The target was a UPF0147 family protein from Archaea.

Target sequence: MRMEVEEVIDALNELGEDSSVPKNVKRKISEMINNLKSDKDLSLKVNKSLSDLDDISNDVNIPTFVRTQIWGVASMLEKLE

Starting antibody Fv, numbered sequentially along each chain: VH: EVKLHQSGAELVNPGASVKISCKAPGYSIAKYWMEWVKQRPGHGLEWIGEIYPEKDYTNYNEKFKDKATFTADTSSNTAYMQLSSLTSDDSAVYYCAKAPKMYWGQGTTVTVSS VL: DIELTQSPSSMYASLGERVTITCKASQDIGKGLNWFQQKPGKSPKTLIYHMSILEDGVPSRFSGSGSGQDYSLIISSLEFEDMGIYYCLQLYELPFTFGGGTKLELK

All structures and outcomes here came from computational prediction, and none was tested experimentally.

The first design carried light Phe96Asp, and its predicted affinity fell far below that of the parent sequence. The phenylalanine, in CDR-L3, had rested against target Thr64, whereas the variant could not be placed confidently on the target. A small, charged side chain is probably a poor substitute for an aromatic ring in this spot.

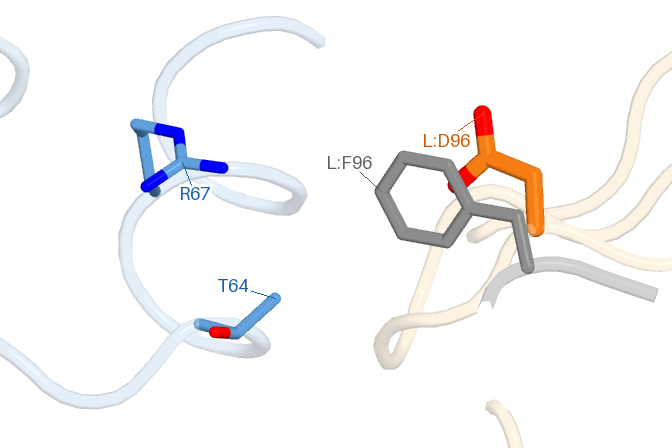
Light Phe96Asp near target Thr64 and Arg67, with the old side chain gray, the new one orange and the target's residues blue. The close-ups each come from a single predicted structure, whose polar contacts are dashed; the text follows the consensus of the predictions, so the two can differ.

The modelled interaction with the target suffered in the light Ile53Met variant. This CDR-L2 isoleucine had packed against target Lys79, and methionine gave no reliable pose. Both are hydrophobic, so the stiffer, branched shape of isoleucine may be what suits the lysine's hydrocarbon stem.

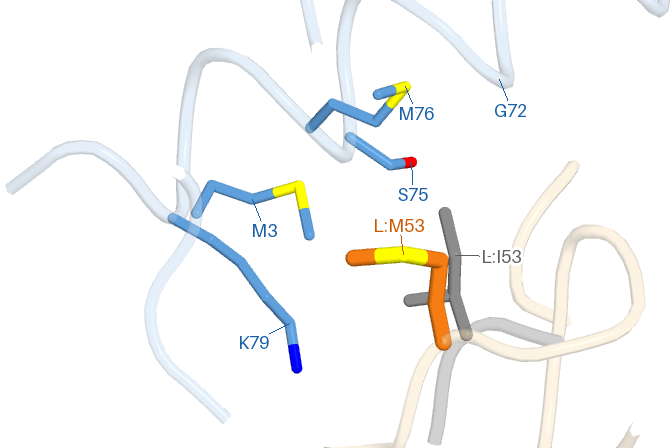
Light Ile53Met with target Gly72, Ser75, Met76 and Lys79.

The binder was next changed by light His50Lys, and a large impairment of binding was predicted. The CDR-L2 histidine had lain against target Gln69 and Gly72; with lysine, the binding mode became uncertain. Glycine leaves the surface of a helix exposed, and a flat ring plausibly covers it better than a flexible, charged chain.

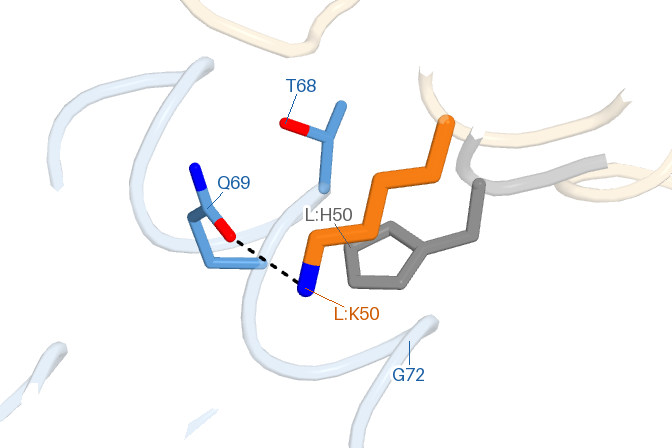
Light His50Lys with target Thr68, Gln69 and Gly72.

For the variant combining heavy Lys31Thr and light Leu91Asp, computed affinity declined. Heavy Lys31 in CDR-H1 had only grazed target Asp54, while light Leu91 in CDR-L3 had made a backbone hydrogen bond to target Thr68. No dependable pose emerged. Placing a carboxylate so close to the target could be costly, but neither mutation was tested alone.

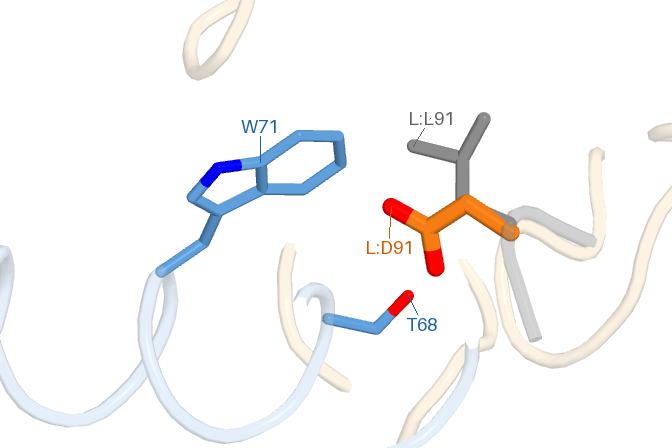
Light Leu91Asp, laid onto the parent's pose, with target Thr68 and Trp71.

Light Gly32Asn, Leu54Asn and Leu91Gln were evaluated together, and the predicted effect on binding was neutral. Light Asn32 in CDR-L1 brushed target Thr68 and Gln69, as glycine had, and light position 54 in CDR-L2 lost its faint contact with target Lys79. Light Gln91 kept the hydrogen bond to target Thr68, which uses the backbone and needs no particular side chain. Elsewhere, heavy Tyr52 lost its hydrogen bond to target Asn58. The parent sequence was kept.

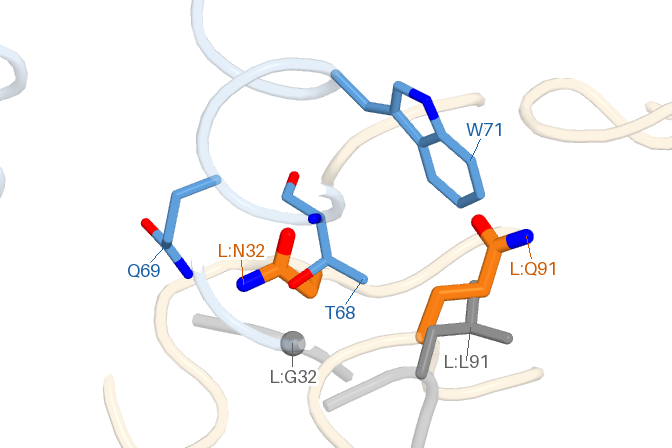
Light Leu91Gln and Gly32Asn with target Thr68, Gln69 and Trp71.

With heavy Trp33Tyr, predicted affinity increased relative to the parent sequence. The CDR-H1 tryptophan had packed against target Arg67 and Trp71. Tyrosine preserved that packing and added a hydrogen bond to the arginine. The gain probably came from keeping an aromatic face while supplying a well-placed polar group. This design became the parent sequence.

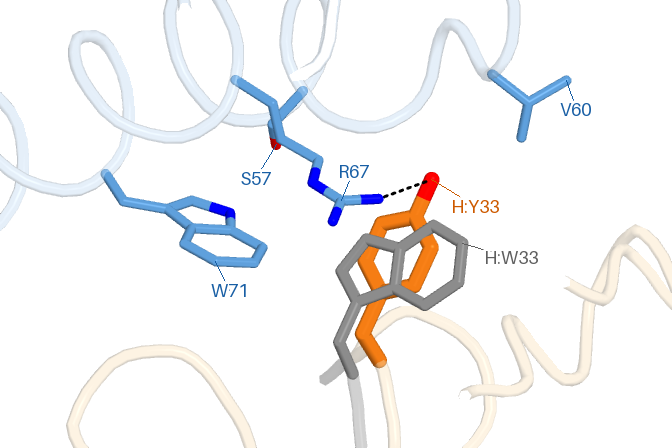
Heavy Trp33Tyr with target Ser57, Val60, Arg67 and Trp71.

The computed interaction was essentially unaffected by heavy Tyr57Phe with heavy Asn59Asp, both in CDR-H2. Phenylalanine leaned on target Val60 just as tyrosine had, suggesting that the hydroxyl mattered little. Heavy Asn59 had been at the fringe of target Arg67, and the aspartate made no lasting contact despite its complementary charge. Neither mutation was carried forward.

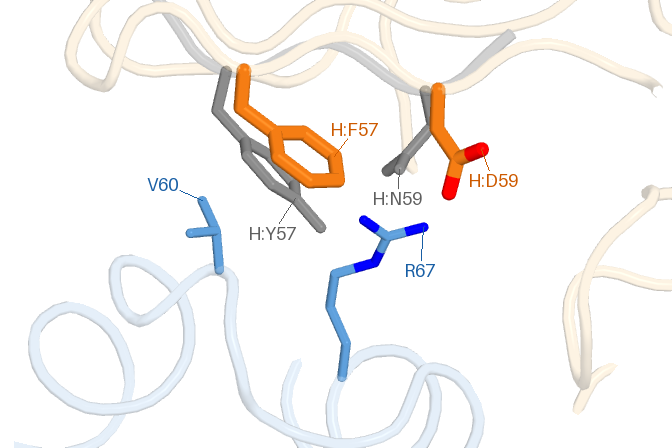
Heavy Tyr57Phe and Asn59Asp with target Val60 and Arg67.

Heavy Pro100Arg and light Leu54Trp were then introduced, with no net effect on predicted binding. The CDR-H3 arginine retained proline's packing on target Trp71, and also reached target Ala74, hydrogen-bonded to Ser75 and formed a salt bridge with Glu78. Light Trp54 kept the backbone hydrogen bond to target Lys79 that leucine made in this parent.

Elsewhere, light Tyr92 exchanged its backbone bond with target Phe65 for one with target Thr68, light His50 lost its packing on target Gln69, and light Phe96 drew away from target Thr64. Gains on one chain may have been offset by losses on the other, and the parent sequence stayed.

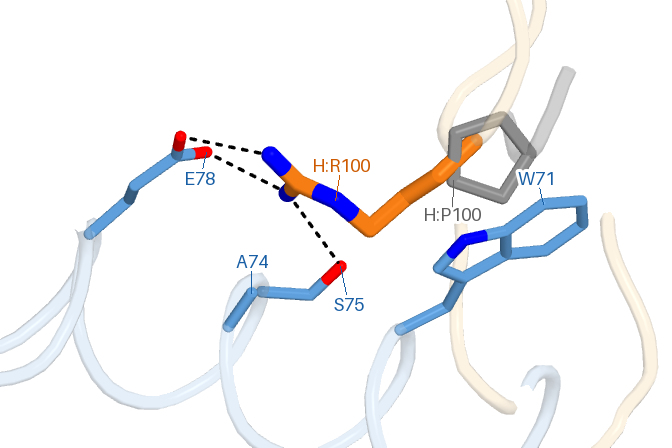
Heavy Pro100Arg with target Trp71, Ala74, Ser75 and Glu78.

For the heavy Lys31Asp variant, modelled affinity declined steeply. The lysine had only skimmed target Asn58, yet aspartate left the complex without a trustworthy pose. So faint a contact does not explain the loss. Repulsion is a possibility, since the mutation put a negative charge in the neighbourhood of target Asp54.

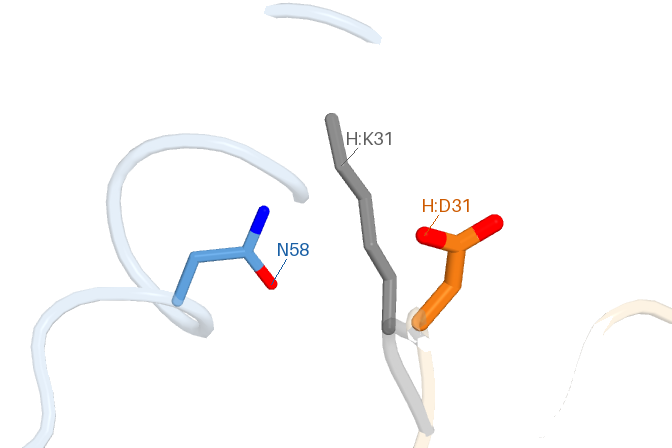
Heavy Lys31Asp, laid onto the parent's pose, with target Asn58.

Heavy Pro100Leu was evaluated with light Phe96Val, and the prediction was strongly unfavorable. The proline had sat against target Trp71 and the phenylalanine against target Thr64; the variant had no well-defined placement. Arginine had been tolerated at heavy position 100, whereas both designs that removed the ring at light position 96 fared badly. That casts suspicion on the valine without clearing the leucine.

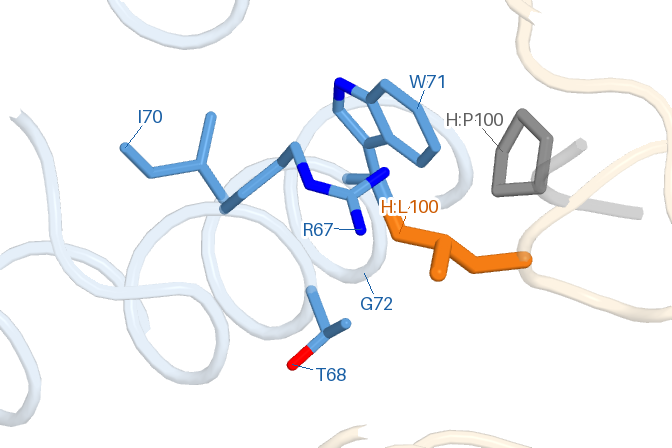
Heavy Pro100Leu with target Arg67, Thr68, Trp71 and Gly72.

With heavy Tyr57Ile, heavy Asn59Asp and light Tyr92Val, expected affinity decreased relative to the parent sequence. Heavy Tyr57 had covered target Val60, and heavy Asn59 had been marginal to target Arg67. Light Tyr92 in CDR-L3 had both packed on target Phe65 and bonded to it backbone to backbone. The new pose was unresolved. Since the aspartate had appeared in a neutral design, replacing one or both rings with branched side chains was the likelier cause.

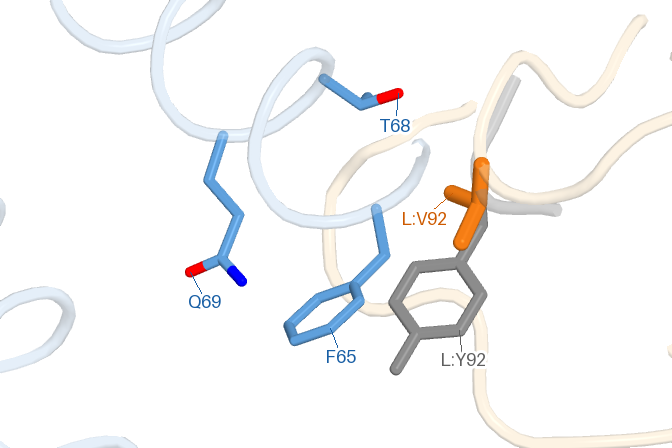
Light Tyr92Val with target Phe65, Thr68 and Gln69.

The predicted interaction benefited from light Lys31Pro with light Tyr92His. In CDR-L1, proline packed against target Gln69, which lysine had hardly reached. Histidine maintained both the packing and the backbone hydrogen bond with target Phe65, so a smaller ring appeared sufficient. Proline may also have stiffened its loop, though the contributions could not be separated. Both mutations entered the parent sequence.

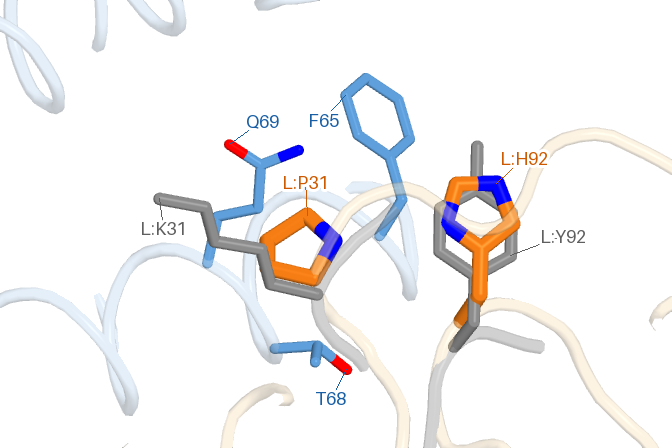
Light Tyr92His and Lys31Pro with target Phe65, Thr68 and Gln69.

The binder was then changed by heavy Lys31Ser, heavy Tyr52Leu and light Gly30Lys, and an enhancement of binding was computed. Heavy Ser31 made a backbone hydrogen bond to target Asn58, where lysine had merely brushed target Asp54 and Asn58. In CDR-H2, heavy Leu52 packed on target Asn58, giving up tyrosine's hydrogen bond to it and its contact with target Val60. In CDR-L1, where glycine had made no steady contact, light Lys30 formed a salt bridge with target Asp18, packed on Phe65 and made a backbone hydrogen bond to Gln69.

Nearby, heavy Tyr33 gained a hydrogen bond to the backbone of target Ser57 and heavy Glu54 gained one to target Asn58, while light Pro31 lost its packing on target Gln69. The new polar contacts plausibly outweighed the losses, although no single mutation could be credited. This design became the parent sequence.

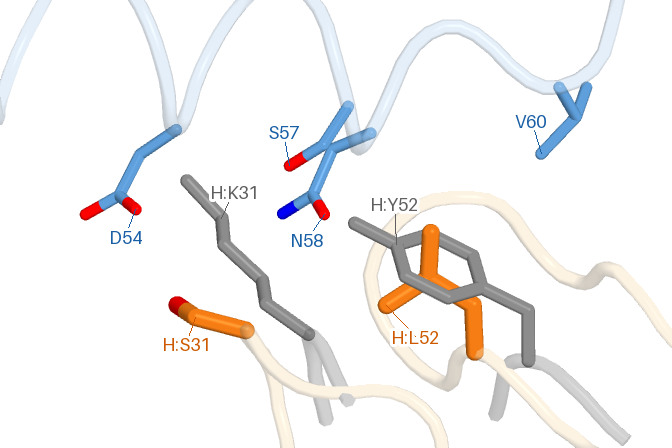
Heavy Tyr52Leu and Lys31Ser with target Asp54, Ser57, Asn58 and Val60.

For the variant with heavy Leu52Glu, heavy Tyr57Gln and light Glu93Ile, predicted affinity dropped sharply. Heavy Leu52 and Tyr57 had packed on target Asn58 and Val60 respectively, while light Glu93 in CDR-L3 had scarcely met target Thr64. No convincing pose remained. Making both CDR-H2 positions strongly polar probably removed useful nonpolar cover, though the light chain mutation may have contributed.

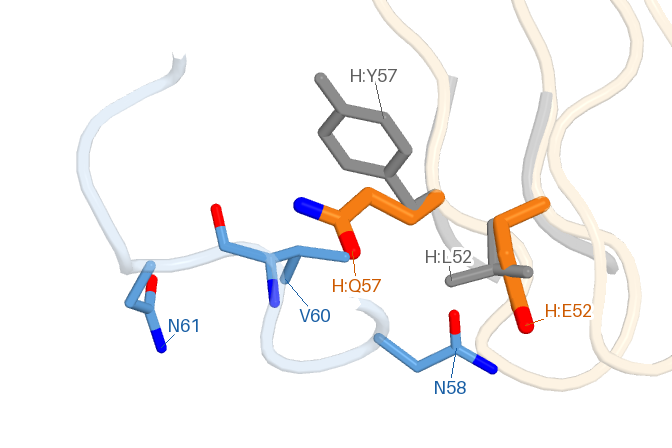
Heavy Leu52Glu and Tyr57Gln, laid onto the parent's pose, with target Asn58, Val60 and Asn61.

Heavy Ser31Lys and Tyr33Pro were evaluated together, and the computed effect on binding was markedly unfavorable. The restored lysine traded serine's backbone bond to target Asn58 for a salt bridge with target Asp54. Proline still touched target Trp71 but lacked tyrosine's packing on target Arg67 and its bond to target Ser57. Heavy Leu52 and Glu54 also lost hold of target Asn58, although heavy Lys55 moved against it. Earlier parents had carried the lysine, so losing the aromatic side chain was the more probable cause.

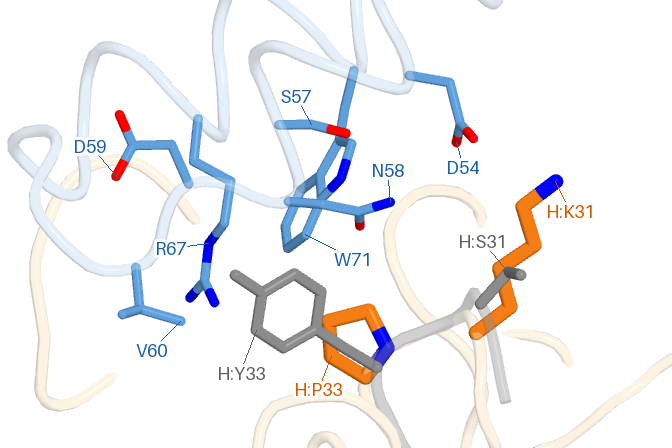
Heavy Tyr33Pro and Ser31Lys with target Asp54, Ser57, Asn58, Arg67 and Trp71.

With light Met51Gly and Leu91Gln, predicted affinity rose above that of the parent sequence. Neither methionine nor glycine at light position 51, in CDR-L2, made steady contact with the target. Glutamine preserved the backbone hydrogen bond to target Thr68, and light Phe96 lost its packing on target Thr64. These contacts do not account for the improvement, and the glutamine had earlier been part of a neutral design. Both mutations were kept.

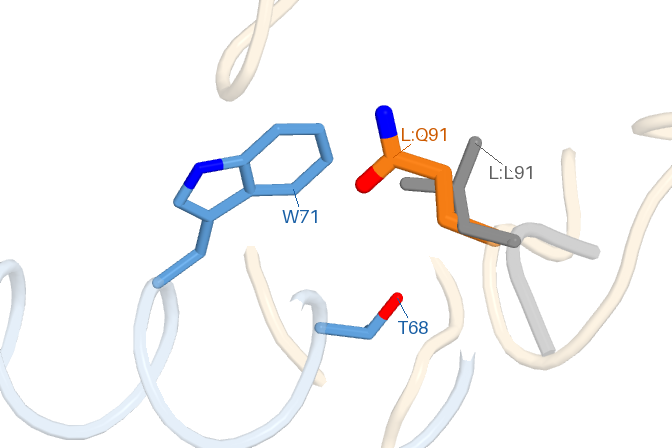
Light Leu91Gln with target Thr68 and Trp71.

This last design was the best overall, with a confidently modelled interface and predicted binding far better than at the start. It carried heavy Lys31Ser, Trp33Tyr and Tyr52Leu, and light Gly30Lys, Lys31Pro, Met51Gly, Leu91Gln and Tyr92His.

Final sequence: VH: EVKLHQSGAELVNPGASVKISCKAPGYSIASYYMEWVKQRPGHGLEWIGEILPEKDYTNYNEKFKDKATFTADTSSNTAYMQLSSLTSDDSAVYYCAKAPKMYWGQGTTVTVSS VL: DIELTQSPSSMYASLGERVTITCKASQDIKPGLNWFQQKPGKSPKTLIYHGSILEDGVPSRFSGSGSGQDYSLIISSLEFEDMGIYYCLQQHELPFTFGGGTKLELK

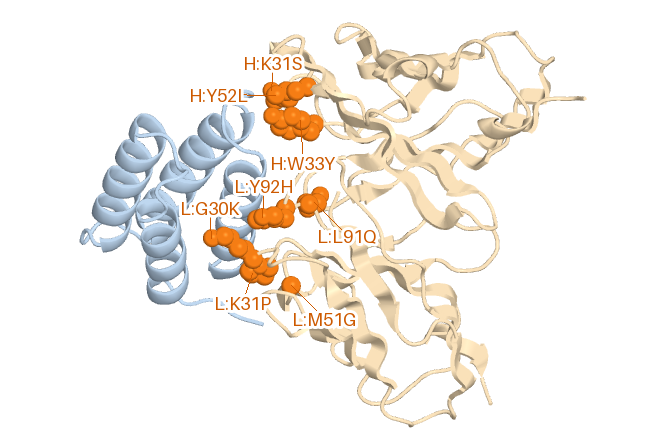
The final complex, with the target pale blue, the binder pale orange and the side chains that differ from the start as orange spheres.

The predictions favored rings against the target helix running from Thr64 to Lys79. Tyrosine at heavy 33, the only mutation to help when tested alone, covered target Arg67 and Trp71 while offering a hydrogen bond. Light His50 lay over target Gln69 and Gly72, and histidine or tyrosine at light 92 met target Phe65. Heavy Ala99 and Pro100 and light Tyr49 added packing around target Trp71. Branched light Ile53 suited target Ser75 and Lys79, and light Phe96 seemed worth keeping even though its contact with target Thr64 proved dispensable.

Around this core, the models favored an aromatic side chain at heavy 57 for target Val60, and leucine at heavy 52 with hydrogen bonds from heavy Ser31 and Glu54 for target Asn58. Uncharged leucine or glutamine served at light 91, whose backbone bonded to target Thr68. Salt bridges paired heavy Glu50 with target Arg67, heavy Lys101 with target Glu78, light Lys30 with target Asp18, and light Asp56 with target Lys79.

The predictions argued against aspartate at heavy 31 or light 96, lysine at light 50 and methionine at light 53. Less certainly, because the mutations came in groups, they disfavored acidic residues at heavy 52 or light 91 and the loss of rings at heavy 33, heavy 57 or light 92. They favored new polar contacts where the existing packing was largely preserved, and an added salt bridge was not in itself enough.